The surface this nanobody covered on its target, a DUF4286 domain-containing protein from Mycobacteriaceae, ran from a helix through a long loop and into a strand. The helix offered both charged and nonpolar side chains, while the loop was rich in methionine, leucine and proline.

Target sequence: MARGIIYLETRPVSPDRVDEYHKWYNDIHLAEICSVDGIVSARRFAPTDGEGPFIAIYELECDDLDAVVDRLGELGRSGKMSSLELLDMQTPPIPKVYREIGSYQK

Starting nanobody: QVQLVESGGGMVQPGGSLRLSCAASGFFFPFSVMSWVRRAPGKGPEWVSTIGFSNDNTNYADSVKGRFTISRDNAKNTLYLQMNSLKPEDTALYYCAAEESMRNRNHWGQGTQVTVSS

Residues are numbered sequentially along each chain, not by an antibody scheme. Every structure and every effect on binding described here was computed rather than measured.

In the starting design, the binder's CDR1 laid Phe28, Pro30 and Phe31 against nonpolar target residues, while CDR2 sat by the target's loop around Met89. From CDR3, Met102 reached between the target's helix and strand, and Arg103 and Arg105 formed salt bridges with the target's Asp70 and Asp66, respectively.

## Variant 1: F31L

The CDR1 mutation F31L made predicted binding weaker. The binder's Phe31 had rested against the target's Leu8, Leu87, Met89, Pro93 and Pro95, and with leucine the nanobody could not be placed reliably. Leucine is also hydrophobic but covers less surface, which may have mattered in this background. The starting design was kept.

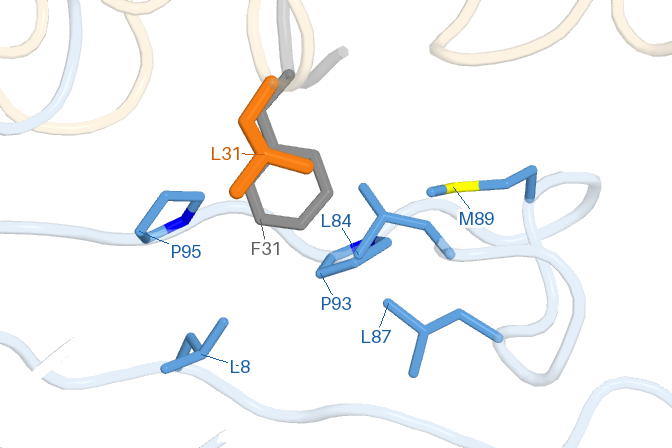
F31L beside target Leu8, Leu84, Leu87, Met89, Pro93 and Pro95, with the old side chain gray, the new one orange and the target's residues blue. Only one of the repeated predictions is pictured each time, with dashes for its possible hydrogen bonds; some don't hold up in repeat predictions, and the text doesn't count them.

## Variant 2: F27Y and F53W

Pairing F27Y in CDR1 with F53W in CDR2 left computed binding about the same. Phe27 had only grazed the target's Gly73, whereas tyrosine lay against Asp70 and Glu74. Tryptophan kept Phe53's contacts with the target's Met89 and Pro93 but lost Pro92.

The binder also shifted, gaining hydrogen bonds to the target's backbone while giving up packing by its own Ser25, Phe28 and Pro30. These changes may have cancelled out, and neither mutation was carried forward.

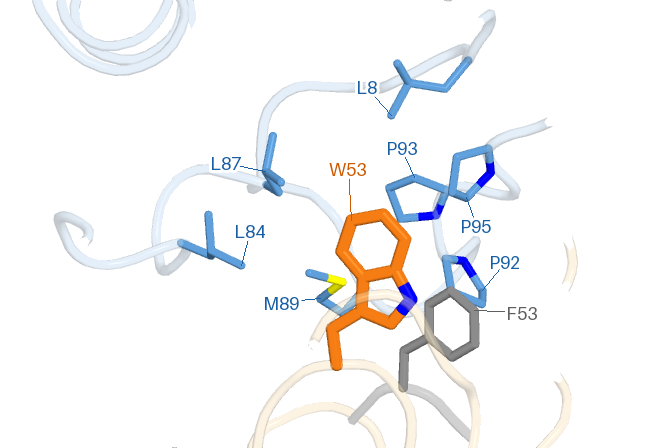
F53W with nearby target residues, including Met89, Pro92 and Pro93.

## Variant 3: F53V

With F53V alone, predicted binding was far stronger. The small, branched valine still touched the target's Met89 and Pro92, though no longer Pro93. Elsewhere, the binder's Phe31 picked up the target's Leu84, and its Met102 gained both a contact with Ile6 and a backbone-to-backbone hydrogen bond with Pro95 on the target.

Less bulk in CDR2 plausibly let the other loops settle more closely. This became the best design so far.

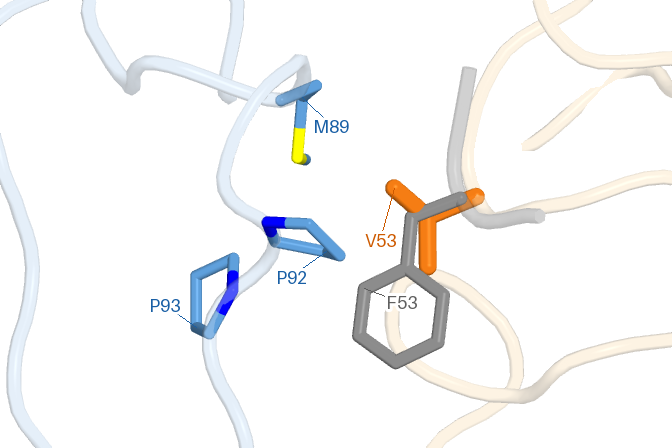
F53V next to the target's Met89, Pro92 and Pro93.

## Variant 4: S101Y

Computed binding went down sharply when S101Y was added in CDR3. The binder's Ser101 had made a hydrogen bond to the backbone of the target's Pro95, and the tyrosine variant had no dependable bound structure. Tyrosine also carries a hydroxyl, but at the far end of a large ring, probably too distant to make the same bond. Serine stayed.

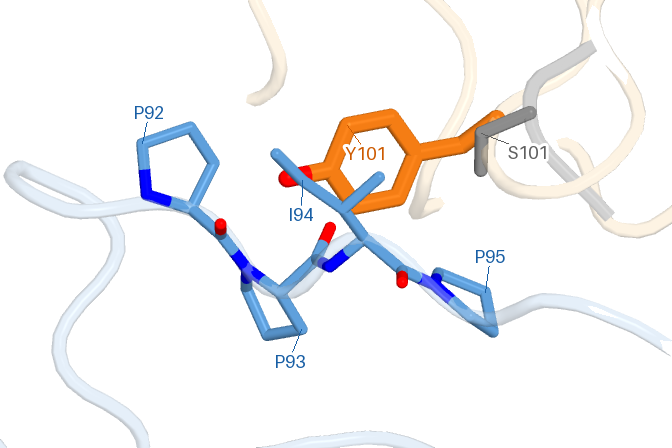
S101Y laid onto the earlier design's pose, by target Pro92, Pro93, Ile94 and Pro95.

## Variant 5: F28V and E100L

F28V in CDR1 and E100L in CDR3 together gave far weaker predicted binding, and both were dropped. Phe28 had nestled against the target's Leu72, Met81 and Leu84, while Glu100 only brushed its Val69. The variant's placement was too uncertain to show new contacts. Valine may be too short to span that hydrophobic patch, but its effect cannot be separated from the loss of charge at position 100.

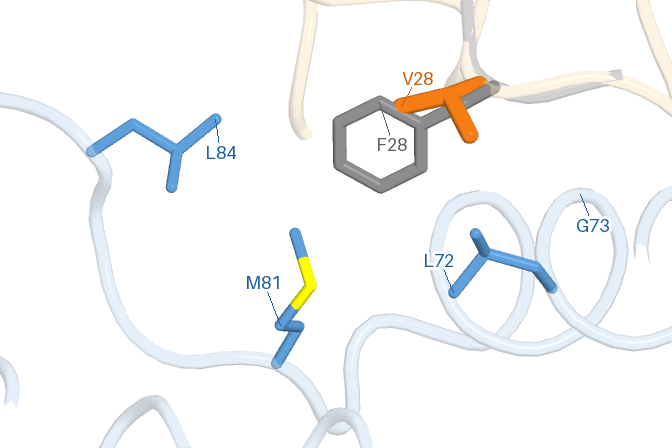
F28V overlaid on the earlier design's pose, with target Leu72, Gly73, Met81 and Leu84.

## Variant 6: F31L and S54T

Combining F31L with the CDR2 mutation S54T sent computed binding up. Leu31 held on to the target's Met89, Pro93 and Pro95 but let go of Leu84 and Leu87, and the binder's Pro30 also lost Leu84. Where Ser54 had skimmed the target's Met89 and Gln90, threonine, with its extra methyl group, packed against Met89.

F31L alone had hurt the starting design, so its effect seems to depend on context. Thr54, the Val53 already in place, or both may have made the difference. The pair joined the best design so far.

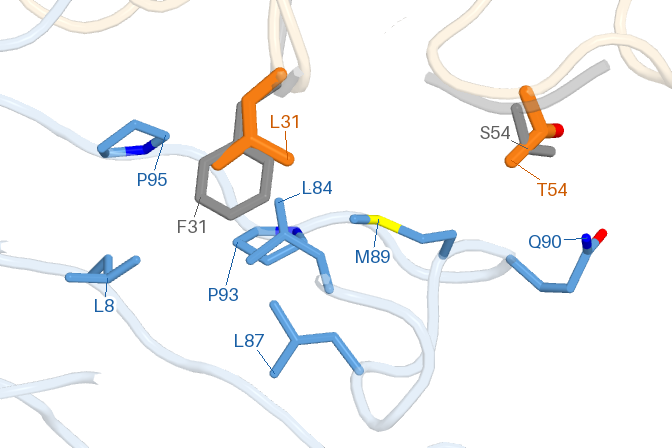
F31L and S54T among target residues including Leu84, Leu87, Met89, Gln90, Pro93 and Pro95.

## Variant 7: S101K

Predicted binding was weaker with S101K. Lysine lay along the target's Ile94 instead of hydrogen bonding to the backbone of Pro95, and the binder's neighboring Met102 lost its own bond to Pro95. A new hydrogen bond from framework Asn77 to the backbone of the target's Gly73 apparently did not make up for this. The mutation was set aside.

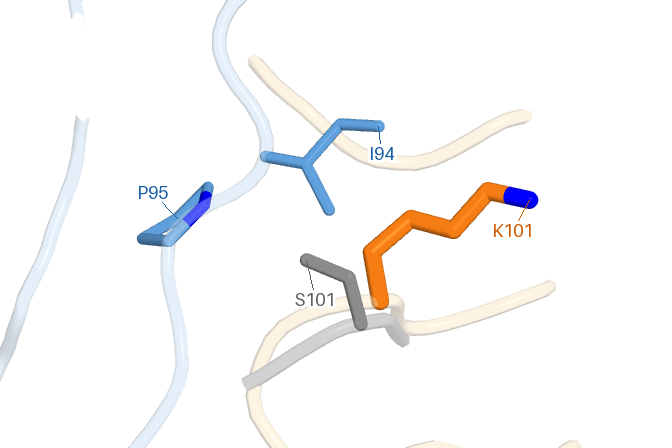
S101K beside the target's Ile94 and Pro95.

## Variant 8: M102L

The CDR3 mutation M102L drove computed binding far down and was not kept. Met102 had touched the target's Val69, Leu72, Pro95, Lys96 and Val97, and its backbone had hydrogen bonded with those of Pro95 and Val97. No trustworthy arrangement emerged for leucine. Although similar in size, leucine is branched, and this space between helix and strand may need methionine's slender, flexible chain.

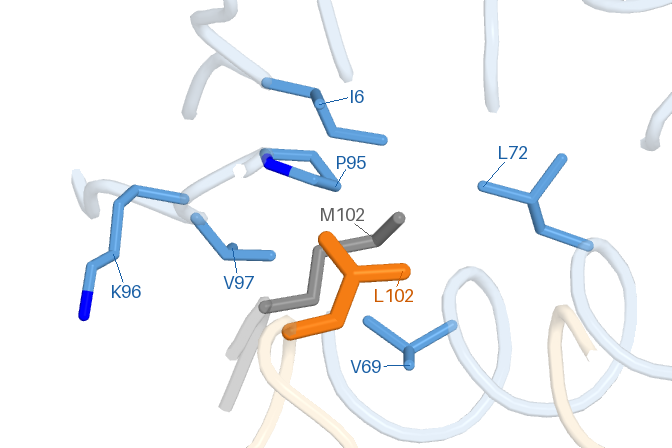
M102L amid target Ile6, Val69, Leu72, Pro95, Lys96 and Val97.

## Variant 9: S101Y

Tried on the design that now carried Leu31 and Thr54, S101Y again made predicted binding far weaker. It removed the serine that bonded to the backbone of the target's Pro95, and the complex could not be modelled with confidence. The changes in CDR1 and CDR2 had seemingly made no room for a ring here, and Ser101 remained.

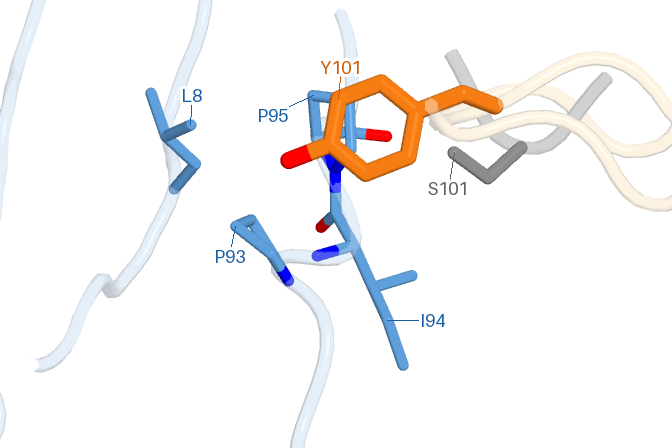
S101Y placed on the earlier design's pose, near target Leu8, Pro93, Ile94 and Pro95.

## Variant 10: L31V and D56A

Computed binding went down with L31V in CDR1 and D56A in CDR2. The shorter valine retained the target's Pro93 and Pro95 but no longer reached Met89, and alanine gave up Asp56's light touch on the target's Gln90. The binder's Pro30 did regain its contact with target Leu84. Either mutation could have caused the decline, and neither was retained.

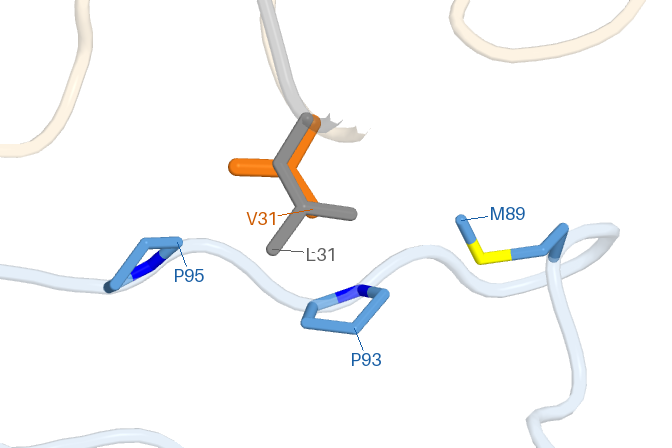
L31V against the target's Met89, Pro93 and Pro95.

## Variant 11: S101R

S101R weakened predicted binding. In place of serine's hydrogen bond, arginine made only glancing contact with the target's Ile94, Pro95 and Lys96. The binder's Met102 lost its backbone bond to Pro95, and its Arg103 stopped packing against the target's Asp66. As with lysine, a long side chain seemed to unsettle the adjacent part of CDR3, so the best design so far stood.

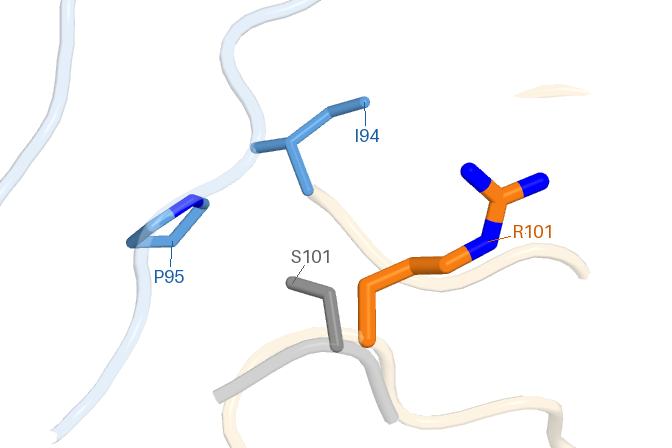
S101R alongside target Ile94 and Pro95.

## Variant 12: D56H

With D56H, computed binding fell steeply. The binder's Asp56 had made only marginal contact with the target's Gln90, and the histidine variant yielded no reliable bound model. The contacts do not explain so large an effect. Aspartate was kept.

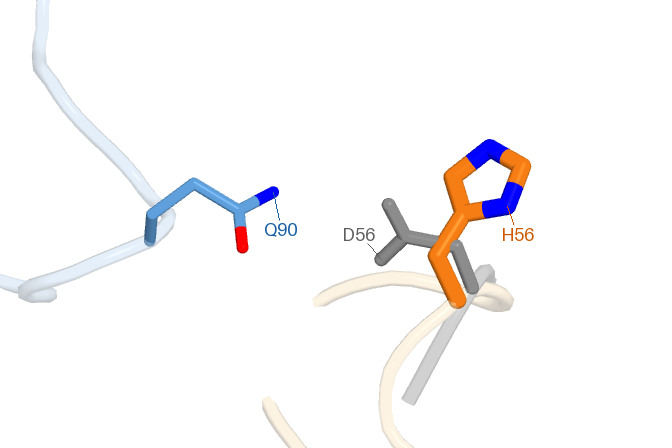
D56H near the target's Gln90.

## Variant 13: L31P

Predicted binding was much weaker after L31P, which was discarded. Leu31 had sat against the target's Met89, Pro93 and Pro95, but proline found no lasting contact. The binder moved: its Phe28 traded the target's Leu84 for Ile33, its Phe29 met the target's Leu8 and Leu87, and its Val53 and Gln1 lost hold of Met89 and Asp70, respectively. Proline restricts the backbone and may have reshaped CDR1.

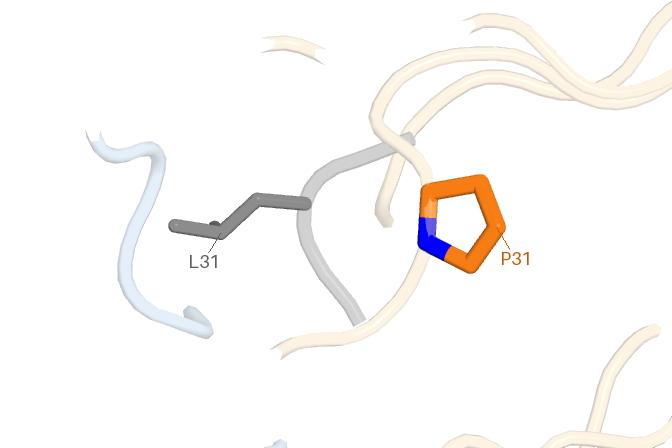
L31P with the old binder laid onto the new pose and no target residue close enough to be drawn.

## Variant 14: S101L

S101L brought a large drop in computed binding and went no further. Leucine's side chain cannot replace serine's hydrogen bond to the backbone of the target's Pro95, and the variant's position on the target was uncertain. Aromatic, positively charged and aliphatic replacements had now all fared worse, suggesting that serine's small size and short-reaching hydroxyl suited this spot.

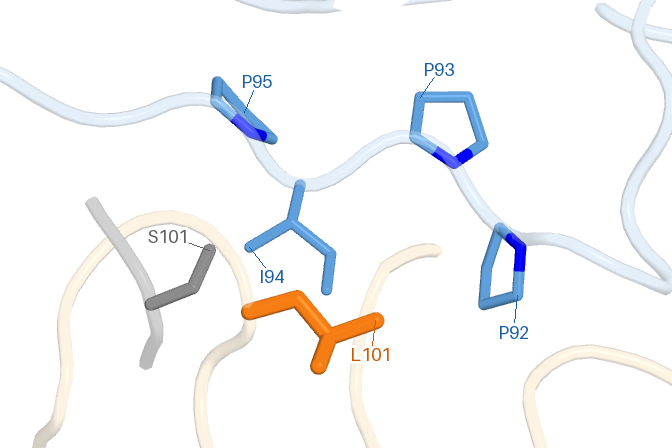
S101L by target Pro92, Pro93, Ile94 and Pro95.

## Variant 15: E100D

The CDR3 mutation E100D made predicted binding stronger. Aspartate keeps glutamate's negative charge on a shorter side chain, and both merely brushed the target's Val69. The binder's Met102 lost its backbone bond with the target's Val97, and its Arg105 lost the salt bridge to Asp66, so the contacts do not account for the gain. This variant became the best design so far.

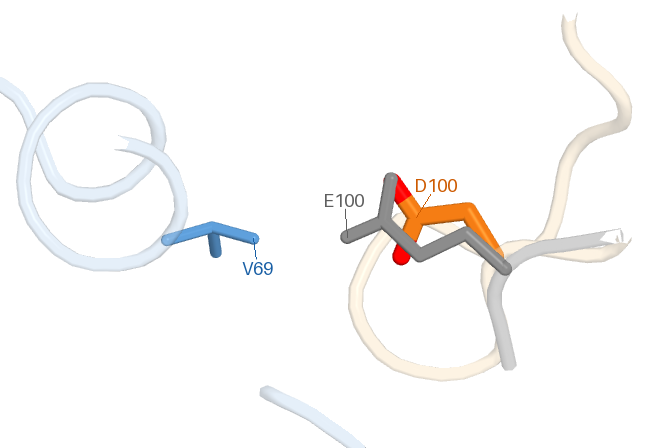
E100D next to the target's Val69.

## Variant 16: F28E and L31M

Two CDR1 mutations, F28E and L31M, took computed binding far down. Phe28 had been lying against the target's Gly76, Met81 and Leu84, and Leu31 against its Met89, Pro93 and Pro95. The new side chains could not be placed with any certainty. A charged glutamate is likely to be costly on a nonpolar patch, although methionine may have contributed too. Neither was adopted.

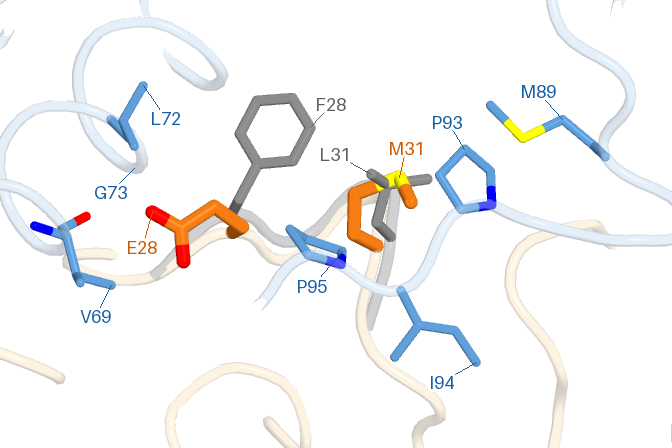
F28E and L31M laid onto the earlier design's pose, with target residues including Leu72, Gly73, Met89, Pro93 and Pro95.

## The best design overall

The best design carried F31L, F53V, S54T and E100D. Its predicted binding was far stronger than that of the starting design, and its interface was modelled with confidence.

Final nanobody: QVQLVESGGGMVQPGGSLRLSCAASGFFFPLSVMSWVRRAPGKGPEWVSTIGVTNDNTNYADSVKGRFTISRDNAKNTLYLQMNSLKPEDTALYYCAAEDSMRNRNHWGQGTQVTVSS

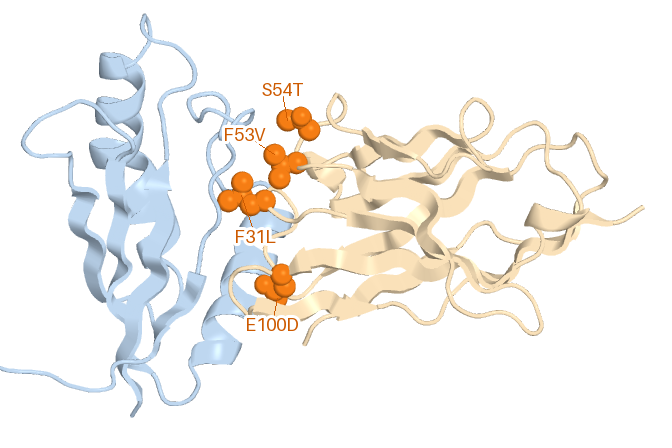
The whole final complex, with the target pale blue, the binder pale orange and the side chains that differ from the start as orange spheres.

## What this target wants from a binder

The predictions favored hydrophobic side chains of the appropriate size along the target's loop. The binder's aromatic Phe28 covered the target's Met81 and Leu84, while its Leu31, Val53 and Thr54 gathered around Met89. Valine did much better than either aromatic residue at position 53, whereas leucine at 31 was favored only in the company of Val53 and Thr54.

In CDR3, they favored a small hydrogen bond donor, Ser101, and an unbranched nonpolar residue, Met102, both bonded to the backbone of the target's Pro95. The binder's Arg103 supplied a positive charge for the target's Asp66 and Asp70, and aspartate outdid glutamate at binder position 100 for reasons that remained unclear. Framework residues Gln1, Ser25 and Asn77 added contacts along the target's helix.

The predictions argued against larger side chains at binder position 101, leucine at 102, proline at 31 and histidine at 56. Replacing Phe28 with a smaller or charged residue also looked unfavorable, though that was only tested alongside other mutations.